How can a small helical protein cover an oily patch while also satisfying the charges and backbone groups around it? That is the problem posed by this site on a RusA family crossover junction endodeoxyribonuclease from Catenibacterium. Every structure and binding effect described here is predicted by computation, not measured.

Target sequence: MQFFIKMIPPTITAQEHRIGKYGVYKSPEQKQAYVKLRDAIAPYAPSVPIDHACQLIVKWCFPLNKSHKVDGEYKYTKPDTDNLNKMLKDILEELGFYTNDSRVASEVIEKFWSAVPGIYISLEEL

Starting minibinder, 75 residues: QRRRMTAEELARRFLELLDRLEAARRAGDTARAEAIDQQLNQVIVRFMSQRSPPSEVAQELLREVAENLKRVEAQ

Modelled complex:
Amino acid sequence: MQFFIKMIPPTITAQEHRIGKYGVYKSPEQKQAYVKLRDAIAPYAPSVPIDHACQLIVKWCFPLNKSHKVDGEYKYTKPDTDNLNKMLKDILEELGFYTNDSRVASEVIEKFWSAVPGIYISLEEL
Amino acid sequence: QRRRMTAEELARRFLELLDRLEAARRAGDTARAEAIDQQLNQVIVRFMSQRSPPSEVAQELLREVAENLKRVEAQ
């Protein structure tokens, strides 16, 4: 399956932690970013979760600006791709795209400046 | 069938659809506007799935896409 979420990609990721008596808490901003992204992805959730090896390809498309005017130029500044994808993979599991994120045997993460801001997601069984 | 659309062709298609989206919204045709928005999404998915090589023409069109998209979404 493939789809594109039209939005400004989040710049707040899992790096912001709160440590409490009973474990690690997410900040209100992290929770808001998670909920916003989850709600945007929810319409694409399949009726049957993947329970086999799968490949996840994610392209984080940040809006062009005065300093970065070329579509497809790789973004090599924060946020980090692993932090971005950790939040996304948790959402995909919660929404039932796969039974567990351990099913992701192949993962491709790209981050670049784009004429069309958003998030491209491809999830295919292997 | 093996012919992939170029970045230029996809950018021109996207610009055409943006113009049609604006026209549908001005006419109050919400069903047509939703259908056009779905077509825009399909063009975006195809563009992102195909890693387009850069070209001078494609980049000018893509900058125009970025500008027009900001205008359309500000409505």
């Amino acid at each position: 399956m493939q789809f594109f979420i039209k939005m400004i990609p989040p710049t707040i990721t899992a790096q912001e932690h709160r440590i409490g008596k009973y474990g690690v808490y997410k900040s209100p901003e992290q929770k808001q970013a998670y909920v916003k992204l989850r709600d945007a992805i929810a319409p694409y959730a399949p009726s049957v979760p993947i329970d086999h090896a799968c490949q996840l390809i994610v392209k984080w498309c940040f809006p062009l600006n005065k300093s970065h005017k070329v579509d497809g130029e790789y973004k090599y500044t924060k946020p980090d791709t692993d932090n971005l994808n950790k939040m996304l993979k948790d959402i995909l599991e919660e929404l039932g795209f796969y039974t567990n994120d351990s099913r992701v045997a192949s993962e491709v993460i790209e981050k670049f400046w784009s004429a069309v801001p958003g998030i491209y997601i491809s999830l295919e069984e292997l | 069938q093996r012919r992939r659309m170029t970045a230029e062709e996809l950018a021109r298609r996207f610009l055409e659809l943006l113009d049609r989206l604006e026209a549908a919204r001005r006419a109050g045709d919400t069903a047509r506007a939703e259908a056009i928005d779905q077509q825009l999404n399909q063009v975006i998915v195809r563009f992102m799935s195909q890693r387009s090589p850069p070209s001078e023409v494609a980049q000018e069109l893509l900058r125009e896409v970025a500008e027009n998209l900001k205008r359309v979404e500000a409505q």

Binder helix 2 lays Ile44, Val45 and Met48 around target Phe4, while helix 3 meets the target loops bearing Asp71, Ala115 and Val116. Each mutant is compared with the parent sequence, the best design so far, and its mutations are kept only if it improves on that parent.

How does Ile44→Phe rate as a change to predicted binding?

Result: Very harmful, most likely. The ring meets the same target residues as isoleucine, Phe4, Lys6 and Val116, but binder Leu62 loses target Ala115. The added bulk may shift how the helices sit.

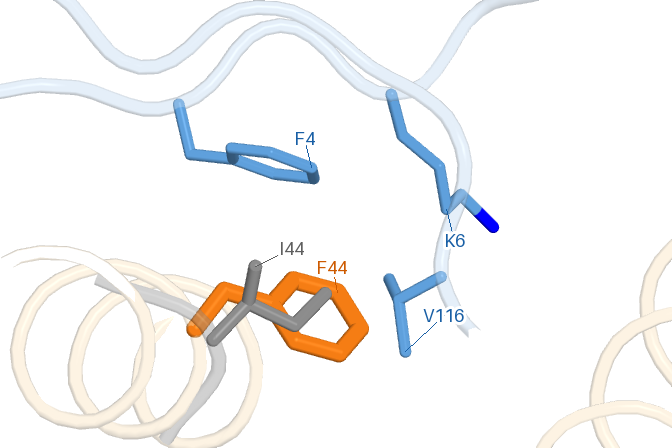
Ile44→Phe beside target Phe4, Lys6 and Val116, with the old side chain gray, the new one orange and target residues blue. Each close-up shows one of several predicted models, with close polar atoms joined by dashes; the text goes by what most predictions agree on, which may be fewer bonds.

Does Val45→Phe/Ser49→Asn/Leu62→Glu improve predicted binding?

Result: No, it makes it far worse. In the parent, Val45 rests on target Gln2, Phe3 and Phe4, Ser49 on target Tyr120, and Leu62 on target Asp71 and Ala115. The mutant cannot be placed reliably, so crowding and repulsion from Asp71 are only possibilities.

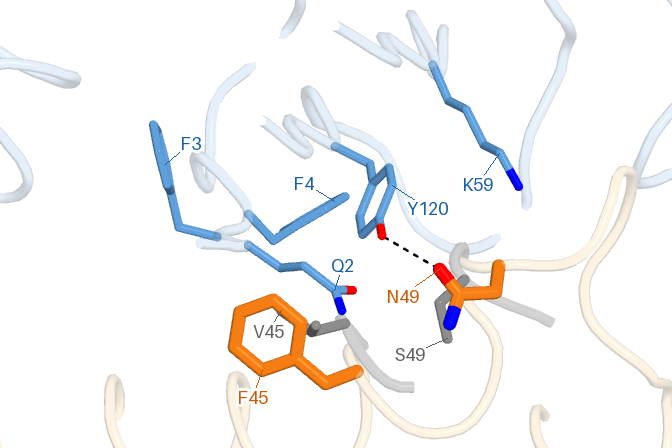
Val45→Phe/Ser49→Asn near target Gln2, Phe3, Phe4 and Tyr120.

Is Ile44→Val/Ala66→Leu/Glu73→Arg expected to hold the target more firmly than the parent sequence does?

Result: No, much less firmly. No dependable complex emerges. The mutations shrink a side chain on target Phe4, enlarge one on target Ala115 and reverse a charge paired with target Lys6; any could contribute.

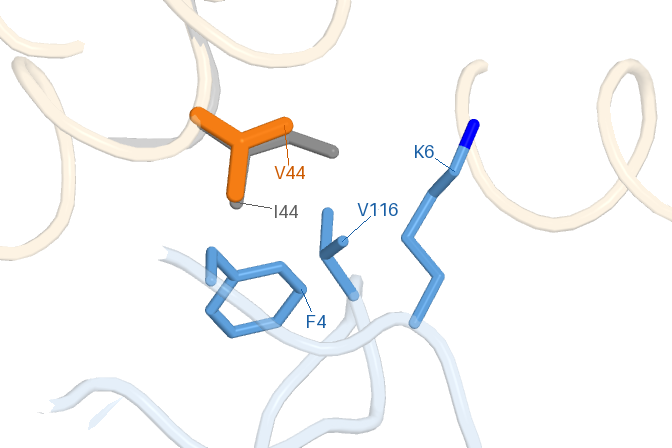
Ile44→Val beside target Phe4, Lys6 and Val116.

Is Arg63→Leu predicted to be affinity-enhancing, affinity-reducing or neutral?

Result: Affinity-enhancing, and it is carried forward. On helix 3, arginine only grazes target Lys69, while leucine brushes both that lysine and target Leu64. Such light contacts explain little, though removing a positive charge near lysine may help.

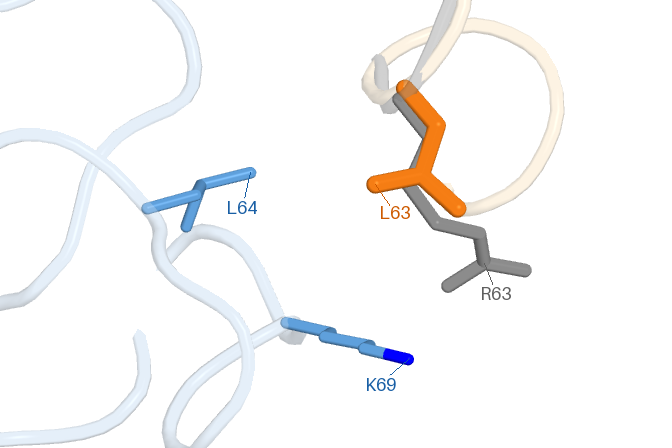
Arg63→Leu near target Leu64 and Lys69.

How should Ser49→Trp/Arg51→Glu/Leu62→Arg be rated for modelled binding?

Result: Severely harmful, most likely. The parent's Ser49 touches target Tyr120, its loop residue Arg51 pairs with target Glu110, and its Leu62 lies against target Asp71. Charge reversal or added bulk could be responsible, but the mutant's placement is too uncertain to tell.

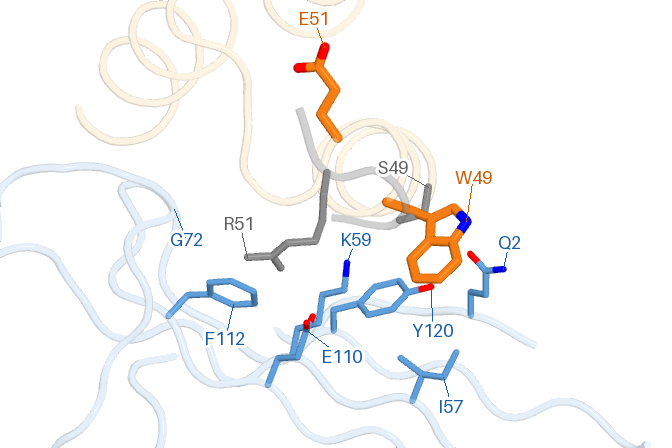
Ser49→Trp/Arg51→Glu near target Glu110, Phe112 and Tyr120.

Does Phe47→Tyr improve computed binding?

Result: No, it is roughly neutral and is not kept. This helix 2 phenylalanine scarcely reaches target Asp71, whereas tyrosine forms a hydrogen bond with it. That bond may only repay the cost of displacing water.

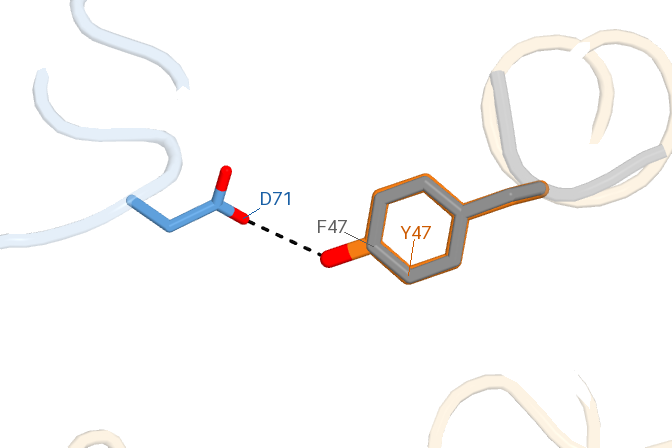
Phe47→Tyr beside target Asp71.

Would Phe14→Met/Phe47→Tyr/Leu69→Tyr leave the target bound more firmly?

Result: Yes, firmer binding is predicted, and all three join the parent sequence. Met14 on helix 1 touches target Val116 more lightly than phenylalanine does, Tyr47 bonds to target Asp71, and Tyr69 extends helix 3's packing from Val116 to target Pro117. Binder Glu73 regains its salt bridge to target Lys6, although the binder's positive Arg25 also comes close. Since Phe47→Tyr alone is neutral, the gain presumably needs at least one of the others.

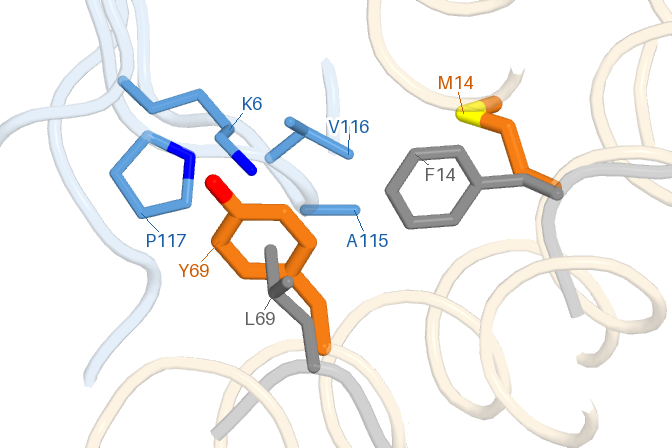
Phe14→Met/Leu69→Tyr near target Lys6, Val116 and Pro117.

Does Tyr69→Asn enhance predicted affinity, reduce it or leave it unchanged?

Result: It is about neutral, so tyrosine stays. Asparagine merely skims target Ala115, Val116 and Pro117, and binder Arg25 is no longer near target Lys6. Either the ring's packing matters little or reduced repulsion offsets its loss.

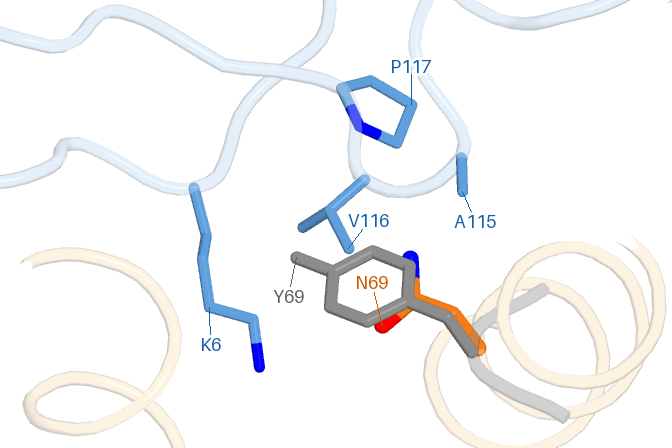
Tyr69→Asn near target Ala115, Val116 and Pro117.

What rating does Ile44→Met/Ser49→Met/Tyr69→Leu earn for predicted binding?

Result: Harmful, most likely. The methionines preserve contact with target Phe4, Val116 and Tyr120, but Leu69 misses target Pro117 and binder Glu73 loses its salt bridge to target Lys6. That broken pair, or the cost of ordering flexible methionines, may be the cause.

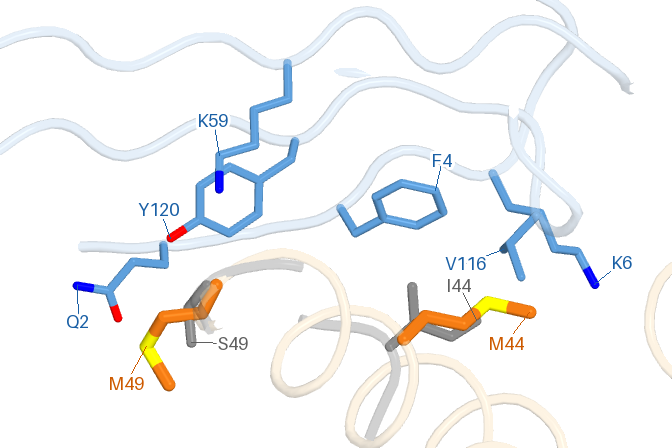
Ile44→Met/Ser49→Met near target Phe4, Lys6, Val116 and Tyr120.

Does Met48→Val/Leu62→Arg/Tyr69→Glu improve modelled binding?

Result: No, it weakens it greatly, leaving no trustworthy structure. The parent's Met48 reaches target Phe4, Cys61 and Tyr120, a span valine may be too short to cover. The other mutations put charges where the parent contacts target Asp71, Val116 and Pro117, so the cause remains open.

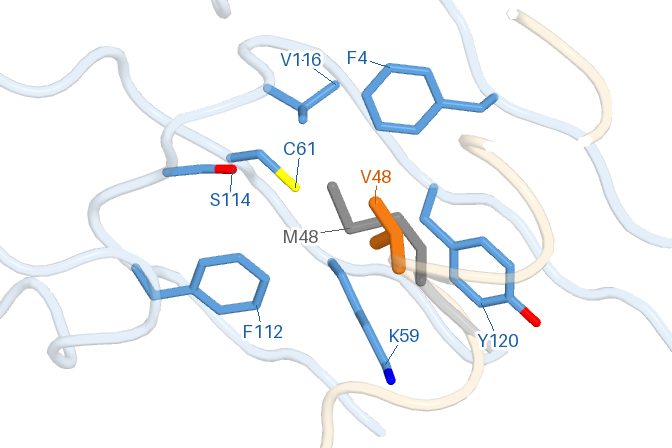
Met48→Val among target Phe4, Cys61, Phe112 and Tyr120.

Is a firmer hold on the target expected from Asn41→Phe/Val45→Tyr/Pro53→Trp?

Result: No, a weaker one. Phe41 meets target Phe3, Phe4 and Tyr44 but gives up asparagine's hydrogen bond to the Phe4 backbone. Position 45 trades target Phe3 and Phe4 for Gln2 and Tyr120, and Trp53 brings a previously free loop position against target Val70 and its neighbors. The new packing apparently cannot make up for what is disturbed.

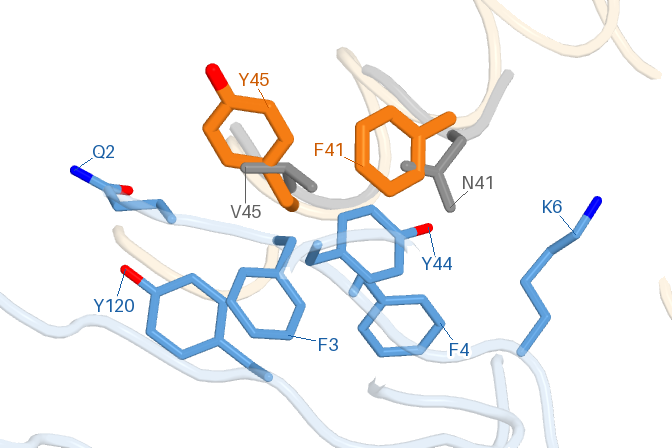
Asn41→Phe/Val45→Tyr near target Phe3, Phe4, Tyr44 and Tyr120.

Is the computed effect of Leu62→His affinity-enhancing, affinity-reducing or neutral?

Result: Affinity-reducing. Histidine lies against target Asp71 as leucine does, but binder Gln59 loses its hydrogen bond to that residue's backbone. The polar ring may unsettle helix 3 here.

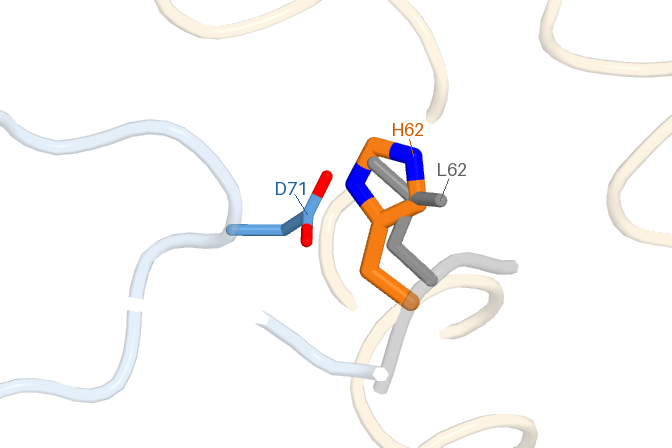
Leu62→His beside target Asp71.

How does Glu64→Gln rate for expected binding?

Result: Neutral, most likely, and it is not kept. Neither side chain at this helix 3 position makes lasting contact with the target, which probably explains why the charge matters little.

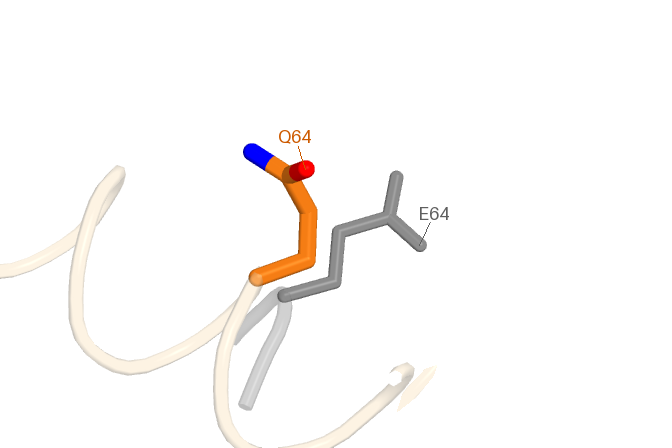
Glu64→Gln, with no target residue close enough to draw.

Does Arg51→Gln strengthen predicted binding?

Result: No, it is roughly neutral, and arginine stays. In the current parent this loop residue leans on target Phe112, while glutamine finds no steady partner. That contact seems dispensable.

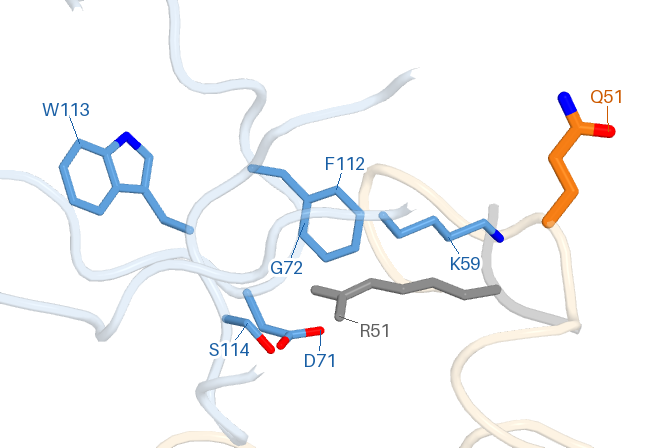
Arg51→Gln near target Lys59, Asp71 and Phe112.

Should we expect Ile44→Lys/Leu63→Glu/Ala66→Asn to bind more firmly than the parent sequence?

Result: No, far less firmly. Lys44 keeps isoleucine's contacts with target Phe4 and Val116, probably at the price of burying a charge. Glu63 loses leucine's contact with target Lys69, Asn66 touches target Leu64 as well as Ala115, and binder Tyr69 leaves Val116. No single mutation can be assigned the loss.

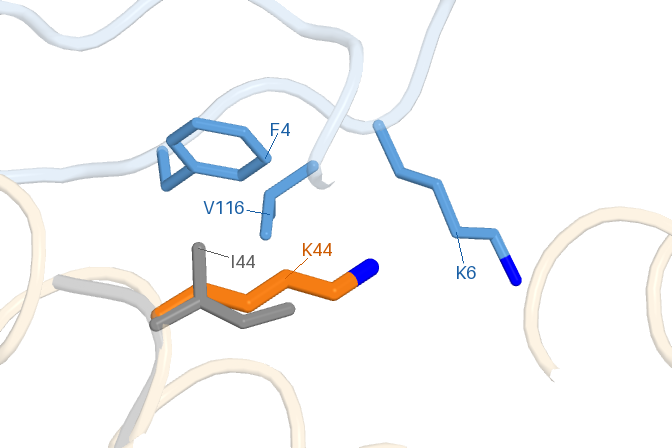
Ile44→Lys beside target Phe4, Lys6 and Val116.

How is Pro54→Lys classified for predicted affinity: enhancing, reducing or neutral?

Result: Affinity-enhancing, and it enters the parent sequence. The loop proline has no regular target contact, whereas lysine lies along target Asp71 and forms a salt bridge with it. Binder Gln59 loses contact with target Val70, but the new charge pair plausibly outweighs that.

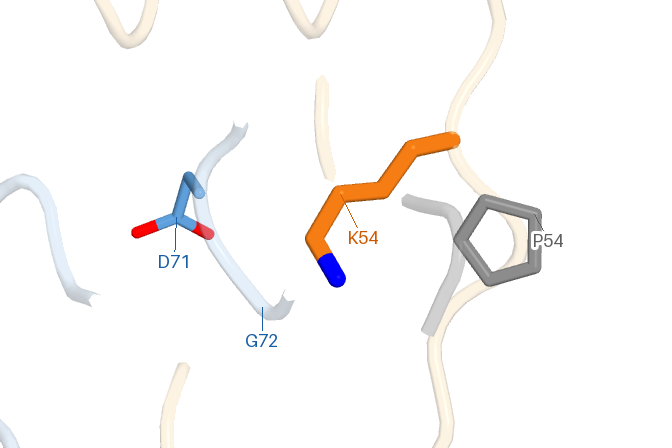
Pro54→Lys near target Asp71 and Gly72, with the old binder laid onto the new pose.

What is the rating for Asp37→Tyr/Asn41→Ile/Ala66→Val as a change to computed binding?

Result: Very harmful, most likely. Helix 2 exchanges a salt bridge to target Lys6 and a hydrogen bond to the target Phe4 backbone for glancing contacts. Val66 still meets target Ala115, but binder Val65 no longer does. Lost polar anchors and extra bulk may both contribute.

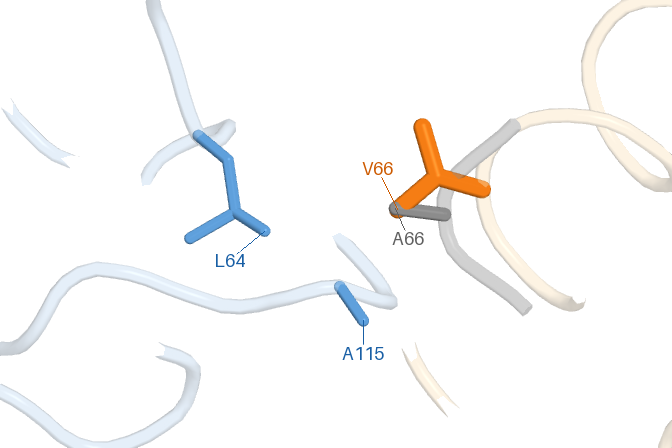
Ala66→Val near target Leu64 and Ala115.

The best design carries Phe14→Met/Phe47→Tyr/Pro54→Lys/Arg63→Leu/Leu69→Tyr. It is predicted to bind far better than the start, with a confidently modelled interface.

Final sequence: QRRRMTAEELARRMLELLDRLEAARRAGDTARAEAIDQQLNQVIVRYMSQRSPKSEVAQELLLEVAENYKRVEAQ

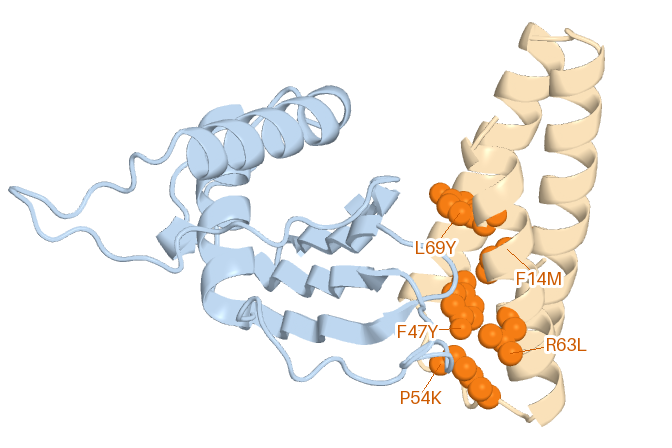
The final complex, with the target pale blue, the binder pale orange and side chains that differ from the start as orange spheres.

For this target, the predictions favor a nonpolar center of moderate bulk: binder Ile44, Val45 and Met48 around target Phe4, with Met48 reaching target Cys61, Phe112 and Tyr120. On binder helix 3 they favor leucine at 62 and 63, and the best design keeps a small Ala66 against target Ala115. Binder position 69 accepts tyrosine or asparagine, while 51 and 64 tolerate glutamine.

At the rim they favor matched polar partners: binder Asp37 and Glu73 for target Lys6, binder Asn41 for the target Phe4 backbone, and binder Tyr47, Lys54 and Gln59 for target Asp71. They argue directly against phenylalanine at binder position 44 and histidine at 62. On the less direct evidence of combined mutations, they also discourage charges at 44 or 62, shortening Met48, enlarging 45, 49 or 66, and trading the rim's polar anchors for hydrophobic bulk.